The target was a YolD-like family protein from Bacillaceae.

Target sequence: MAKKEIASKKKEPKHPSRDEFELEELAATLTEAMEEEVYKTFSVYKHDEPLSGMVIKMDANTKLIHIKDKFMNVHKIHFLDILNVSLVEG

Starting nanobody binder, numbered sequentially along the chain: QVQLVESGGGMVQPGGSLRLSCAASGFPVEDYIMSWVRRAPGKGPEWVSTISPRNGRKNYADSVKGRFTISRDNAKNTLYLQMNSLKPEDTALYYCAAFDTETDEAHWGQGTQVTVSS

A model of the two together, with the target as the first chain:
């Protein structure tokens, strides 16, 4: 059995890989969501459940996106860990 | 200092209506993210509705959509929840909440009880 196969199963990147165009599109989407003051559903790398919340701040120094959930808790999610941003159904 | 005082709760029969009020002081209601959250006996909190500060966008939980309406009266500095077609499962303590996006602080009222039963 190859050692590479076992190692690849256990070694995950710190952040998922995406090209520069995808990251620029993500940044634009987050900026628009913050300016529109809307709830979105966020798929987050290594999180079991999506996060529903409103973008309230994009901190360029830390790369953290501050997302307020519906119960007034603030989640600070690294920009590179946001996989997908979708509409809140409902 | 920020204060939120809910009122308008009570007992109603199924199919009835109530209007909850949340009188705010210390800040303008149109500048904060305002929400209603309820807690039924023996259950955790359930988000009900939110109204956004700038554009006034309204969002509702699926369980209340079409029956409940969130609104605000900026002149009276008061948030409202109009509840129509009430069901026994709407029985809960209803809280008003305000979120300050500049400080990341939340403020909660003490709640007003709504009981829907025959």
């Amino acid at each position: 059995m190859a050692k590479k196969e076992i190692a690849s199963k256990k070694k995950e990147p710190k952040h998922p890989s995406r090209d520069e165009f995808e990251l620029e599109e993500l940044a634009a989407t987050l900026t628009e969501a913050m300016e529109e003051e809307v709830y979105k559903t966020f798929s987050v790398y290594k999180h079991d459940e999506p996060l529903s919340g409103m973008v309230i701040k994009m901190d360029a120094n830390t790369k953290l996106i501050h997302i307020k959930d519906k119960f007034m808790n603030v989640h600070k999610i690294h920009f590179l860990d946001i996989l997908n941003v979708s509409l809140v159904e409902g | 200092q920020v204060q939120l005082v809910e009122s308008g709760g009570g007992m109603v029969q199924p199919g009835g209506s109530l209007r909850l009020s949340c009188a705010a002081s210390g800040f303008p209601v149109e500048d904060y993210i305002m929400s209603w959250v309820r807690r039924a006996p023996g259950k955790g909190p359930e988000w009900v509705s939110t109204i956004s500060p700038r554009n006034g966008r309204k969002n509702y939980a699926d369980s209340v959509k079409g029956r409940f309406t969130i609104s605000r009266d900026n002149a009276k500095n008061t948030l409202y929840l109009q509840m129509n077609s009430l069901k026994p499962e709407d029985t809960a303590l209803y809280y008003c909440a305000a979120f300050d996006t500049e400080t990341d602080e939340a403020h909660w009222g003490q709640g007003t009880q709504v009981t829907v039963s025959s």

All structures and binding outcomes described here were computed rather than measured.

## Candidate 1: T101S

The edit T101S removed a methyl group from the binder's CDR3, where T101 only grazed target I56. It was expected to leave affinity for the target about the same. S101 also grazed I56, and binder D104 gained a hydrogen bond to target H66. The methyl group probably contributed little at so light a contact. The starting design remained the parent sequence, the one on which the next edit was made.

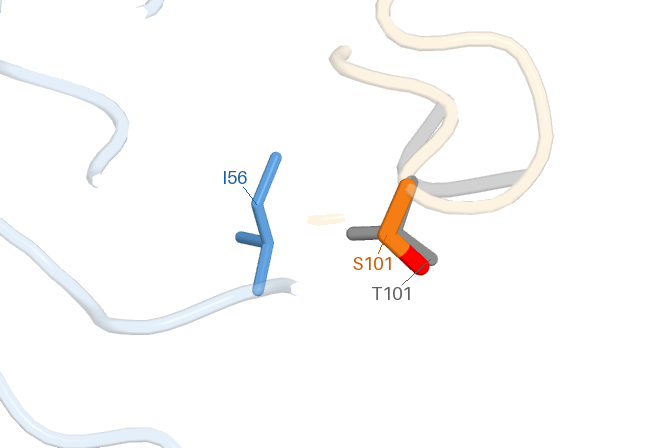
T101S beside target I56, with the old side chain in gray, the new one in orange and the target in blue. The close-ups each come from a single predicted structure, whose polar contacts are dashed; the text counts only contacts that most of the models share.

## Candidate 2: F99W

F99W enlarged an aromatic residue of CDR3 that lay against target I56, K68, M72 and V74. When this edit was put into the binder, predicted affinity fell sharply. No reliable bound arrangement emerged, so contacts for W99 could not be assigned. A likely reading was that the site accommodated a phenyl ring better than the larger indole. F99 was kept.

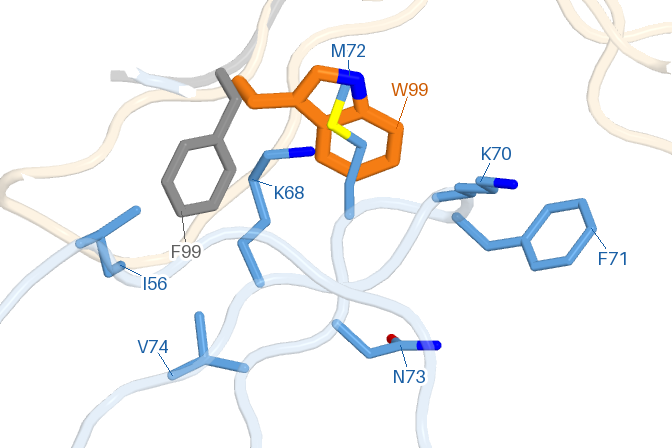
F99W laid onto the pose of the parent sequence, with target I56, K68, F71, M72 and V74.

## Candidate 3: F99R

F99R put a flexible, positively charged side chain in place of the same ring, among target I56, K68, M72 and V74. The prediction for this edit was greatly impaired binding. The binder again could not be placed with confidence. Arginine would have brought a charge into largely nonpolar surroundings and close to the like charge of target K68, either of which could account for the result. The parent sequence was unchanged.

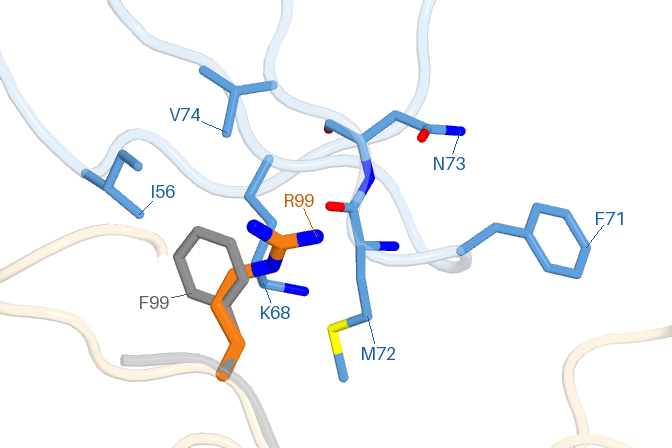
F99R laid onto the pose of the parent sequence, with target I56, K68, M72 and V74.

## Candidate 4: S35M

S35M lengthened a small CDR1 residue that made only marginal contact with target Y39 and M72. Built from the parent sequence, this variant was modelled as much the weaker binder. Its position on the target was uncertain, leaving no contacts to explain the loss. Possibly the space around the serine was too small for methionine, since a light contact need not mean there is a cavity to fill. S35 was retained.

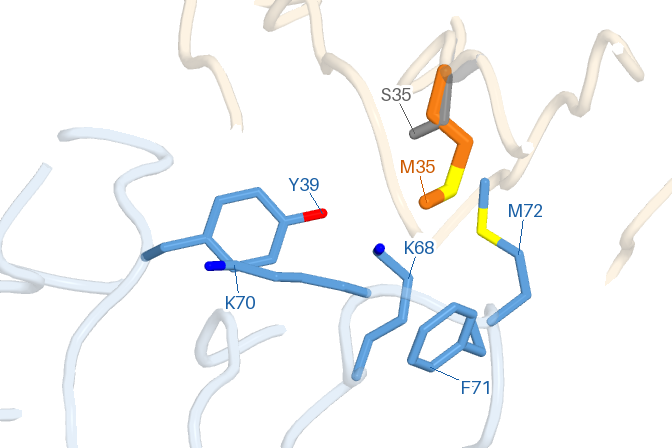
S35M laid onto the pose of the parent sequence, with target Y39, K68, K70, F71 and M72.

## Candidate 5: N55R

N55R changed a CDR2 asparagine that hydrogen-bonded to the backbone of target E36. The edit was expected to raise affinity greatly. R55 lay along target E36 and E37, formed a salt bridge with E36 and hydrogen-bonded to the backbone of E35, while its own backbone bonded to E37. Elsewhere, the hydrogen bond from binder S52 moved from the backbone of target E37 to its side chain, and binder D104 bonded to target H66. The length and positive charge of arginine probably suited this run of glutamates. N55R was carried into the parent sequence.

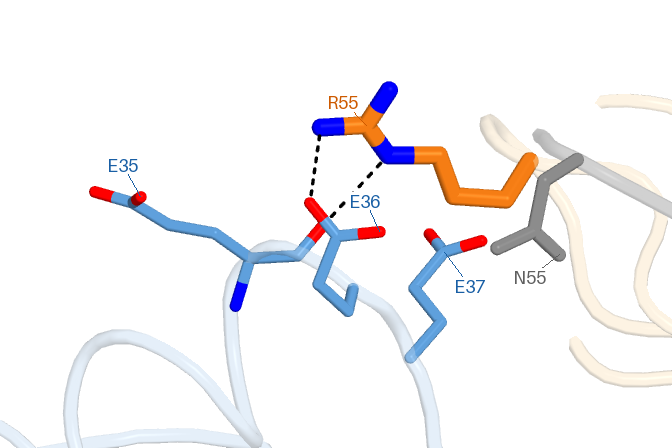
N55R beside target E35, E36 and E37.

## Candidate 6: S52L

S52L replaced a CDR2 serine that touched target E37 and hydrogen-bonded to it. With leucine in the binder, computed affinity dropped steeply. L52 contacted target E37 and M54 but had no hydroxyl to make the bond. Binder T50 also lost its hydrogen bond and packing with target Y39, and binder P53 lost contact with E37. The bulkier side chain appeared to have unsettled its neighbors as well as giving up a polar interaction, and the edit was dropped.

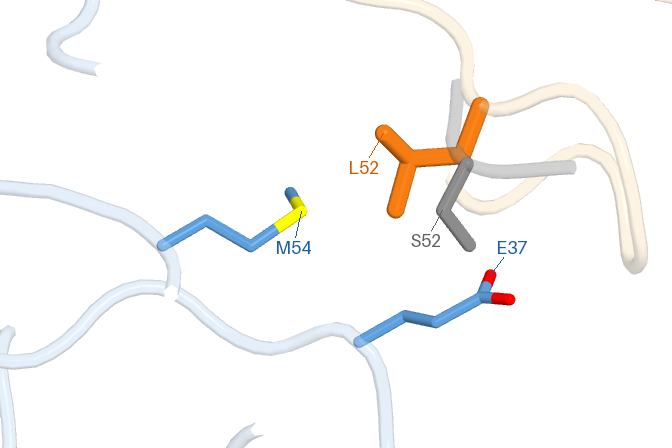
S52L beside target E37 and M54.

## Candidate 7: F99K

F99K introduced lysine where the CDR3 phenylalanine met target I56, K68, M72 and V74. The calculation indicated severely impaired binding and gave no dependable structure for the complex. Like arginine, lysine probably failed to replace the flat, nonpolar face of the ring, while placing a positive charge near target K68. The parent sequence kept F99.

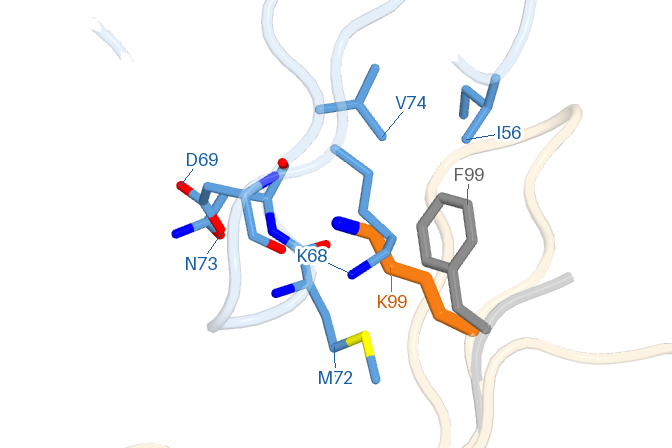
F99K laid onto the pose of the parent sequence, with target I56, K68, D69, M72 and V74.

## Candidate 8: F99W with R55 present

F99W was next made in the parent sequence carrying N55R, where F99 still rested on target I56, K68, M72 and V74. The variant was predicted to be by far the weaker binder of the two. As before, it had no well-defined placement on the target. The added CDR2 contacts apparently could not compensate for a poorly fitting ring in CDR3, and the edit was set aside.

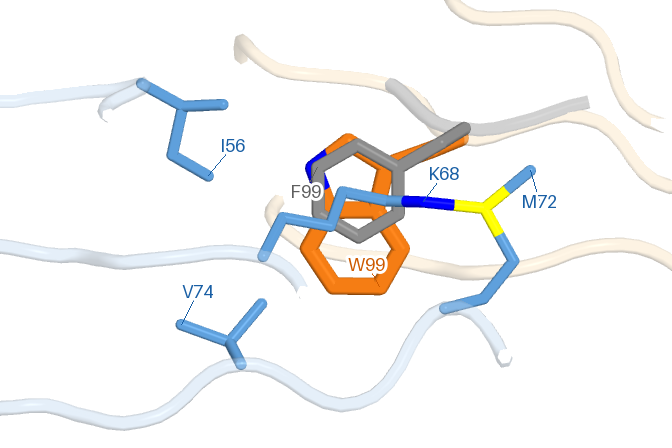
F99W among target I56, K68, M72 and V74.

## Candidate 9: R57L

R57L removed a positive charge from CDR2. In the parent sequence, R57 lay against target E36 and V38, and engaged E36 through both a salt bridge and a hydrogen bond to its backbone. The edit was expected to lower affinity. L57 merely brushed target E36, E37 and V38. Leucine, being shorter and nonpolar, could not reproduce the polar interactions, which probably explained the decline. R57 stayed.

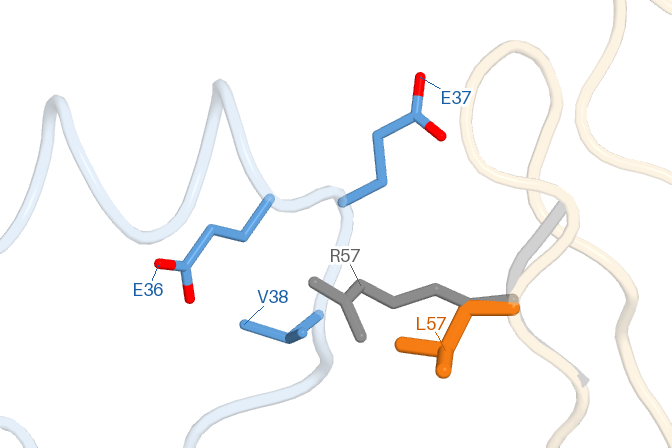
R57L beside target E36, E37 and V38.

## Candidate 10: R57Y

R57Y offered an aromatic ring and a hydroxyl in place of the arginine that paired with target E36 and touched V38. When tyrosine was introduced, predicted affinity fell by a wide margin. The modelled complex was too uncertain for its contacts to be read. Loss of the charge was a plausible cause, perhaps compounded by a rigid ring that could not follow the path of the arginine. The edit was not kept.

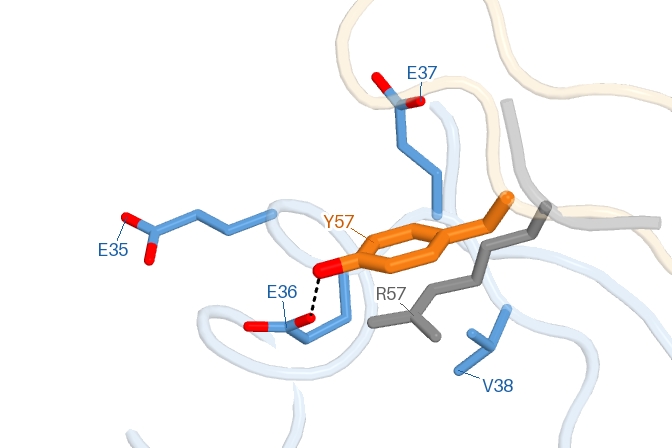
R57Y beside target E35, E36, E37 and V38.

## Candidate 11: R57T

R57T substituted a short, polar side chain for the arginine on target E36 and V38. The computed result was strongly impaired binding. T57 touched and hydrogen-bonded to target E37 instead. Binder W47 gained contact with target Y39, but binder P53 lost its contact with E37, and binder D104 its bond to target H66. A new hydrogen bond to the neighboring glutamate seemed a poor exchange for the interactions with E36. The parent sequence stood.

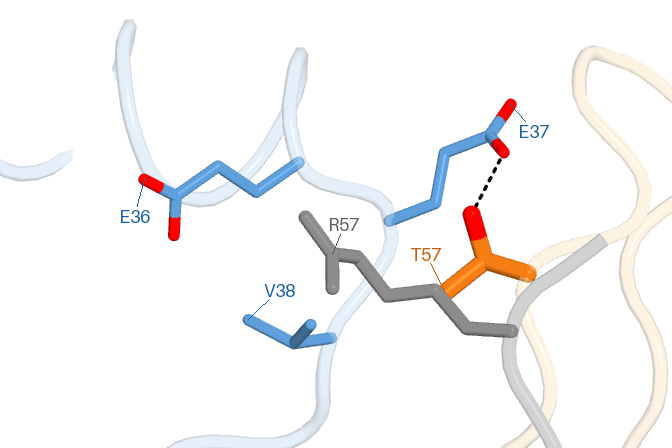
R57T beside target E36, E37 and V38.

## Candidate 12: R57V

R57V placed a small, branched hydrocarbon where the binder's arginine had reached target E36 and V38. Compared with the parent sequence, this variant was modelled as a much weaker binder. V57 made only glancing contact with target E36, E37 and V38. Valine presumably lacked both the reach to pack against this surface and the charge to pair with it, so R57 was again retained.

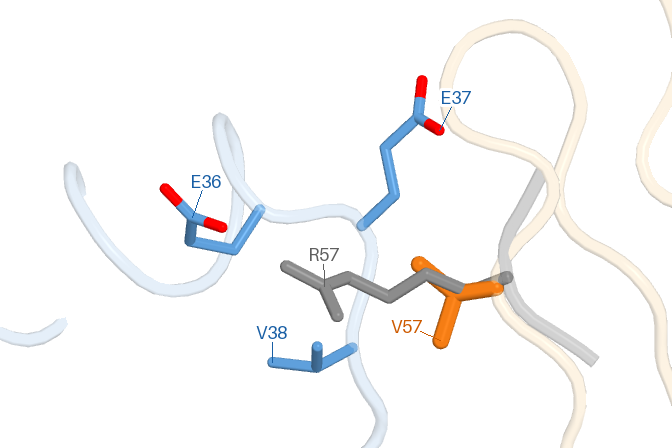
R57V beside target E36, E37 and V38.

## Candidate 13: S52T

S52T added a methyl group to the CDR2 serine that contacted and hydrogen-bonded to target E37. This edit was expected to raise affinity. T52 made the same interactions as the serine, so the contacts alone did not explain the gain. Threonine preserved the hydroxyl that leucine had lacked, and its branch may have steadied the loop or filled a little space. S52T joined N55R in the parent sequence.

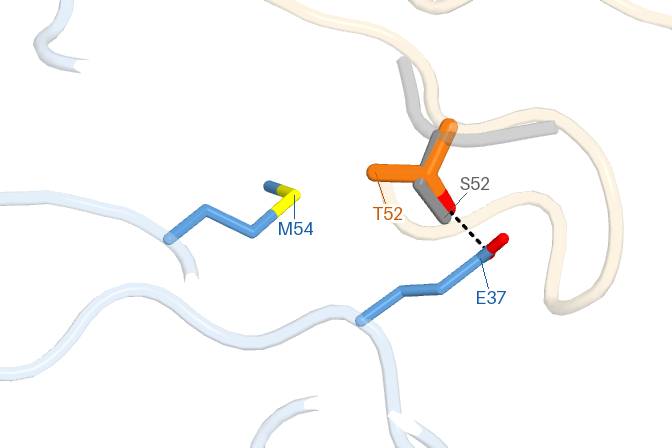
S52T beside target E37 and M54.

## Candidate 14: R57V with T52 present

R57V was then made in the S52T/N55R parent sequence, in which R57 still bonded to target E36 and lay against V38. When valine went into this binder, predicted affinity fell heavily. V57 only skimmed target E36 and E37. The preference for arginine thus held with either serine or threonine at binder position 52, probably because of the same pairing with E36. The edit was discarded.

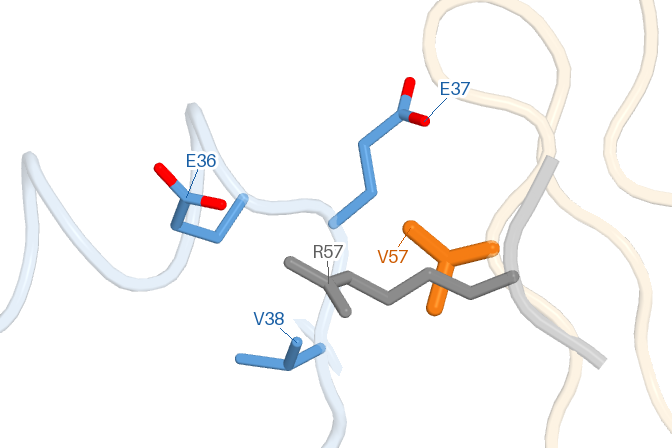
R57V in the T52-containing binder, beside target E36, E37 and V38.

## Candidate 15: R55G

R55G removed the side chain from the CDR2 arginine that spanned target E35, E36 and E37 and formed a salt bridge with E36. Modelling indicated greatly impaired binding. G55 made no consistent contact with the target. Binder P53 and R54 no longer packed against target E37, and R54 lost its backbone hydrogen bond to it, although binder W47 gained contact with target Y39. Besides removing the charge, glycine probably loosened the surrounding loop. R55 remained in the parent sequence.

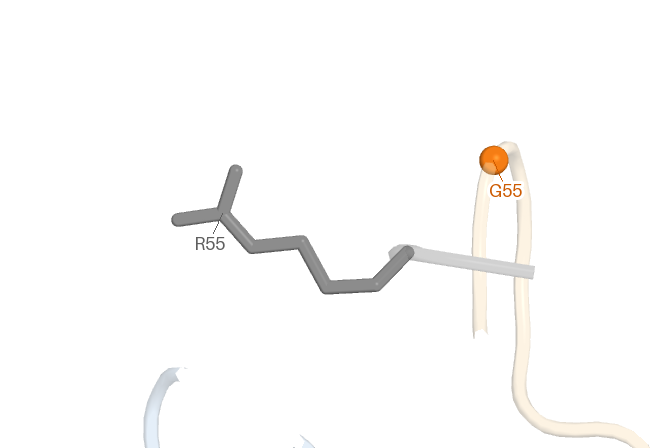
R55G with the earlier binder laid onto the variant's pose, and no target residues drawn.

## Candidate 16: D104E

D104E added a methylene group to a CDR3 aspartate that hydrogen-bonded to target H66 and touched V74. Built from the parent sequence, the variant was predicted to be the stronger binder. E104 kept the hydrogen bond and packed against target I56, H66 and V74, while binder R54 lost a salt bridge with target E37. The longer side chain probably covered more of the nonpolar surface while keeping its carboxylate within reach of the histidine. The edit was carried forward.

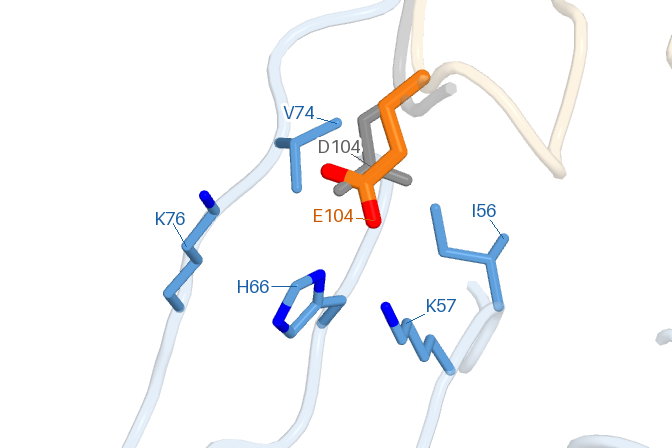
D104E beside target I56, K57, H66, V74 and K76.

## The final design and the target's preferences

The best design was S52T/N55R/D104E. It was predicted to bind far better than the starting nanobody, and its interface was modelled with confidence.

Final sequence: QVQLVESGGGMVQPGGSLRLSCAASGFPVEDYIMSWVRRAPGKGPEWVSTITPRRGRKNYADSVKGRFTISRDNAKNTLYLQMNSLKPEDTALYYCAAFDTETEEAHWGQGTQVTVSS

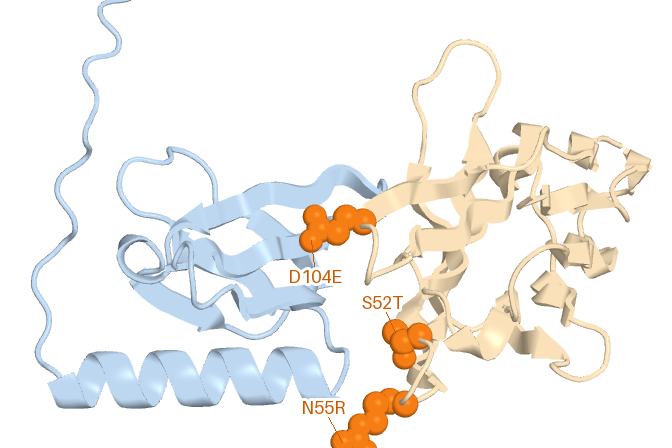
The whole final complex, with the target in pale blue, the binder in pale orange and the side chains that differ from the start as orange spheres.

Against the target's acidic stretch, E35 to E37, the predictions favored long, positively charged side chains in CDR2. Arginines at binder positions 55 and 57 each paired with target E36 and hydrogen-bonded to the target's backbone. Asparagine and glycine fared far worse at 55, and every neutral replacement tried at 57 lowered predicted affinity. Binder position 52 favored a small hydroxyl-bearing residue facing target E37, with threonine ahead of serine and leucine well behind.

On the target's strands, the predictions favored nonpolar packing of the appropriate size. Phenylalanine at binder position 99 met target I56, K68, M72 and V74, and glutamate at 104 combined packing on I56 and V74 with a hydrogen bond to H66. Other contacts persisted in the final design but were never tested by an edit, including binder V37, P45 and W47 on target F71, binder A97, A106 and W108 on target M72, and binder T50 and N59 on target Y39.

The predictions therefore favored a binder with T52, R55, R57, F99 and E104, and tolerated serine for threonine at 101. They argued against a larger ring or a positive charge at 99, bulky nonpolar side chains at 35 or 52, and the loss of either arginine facing target E36.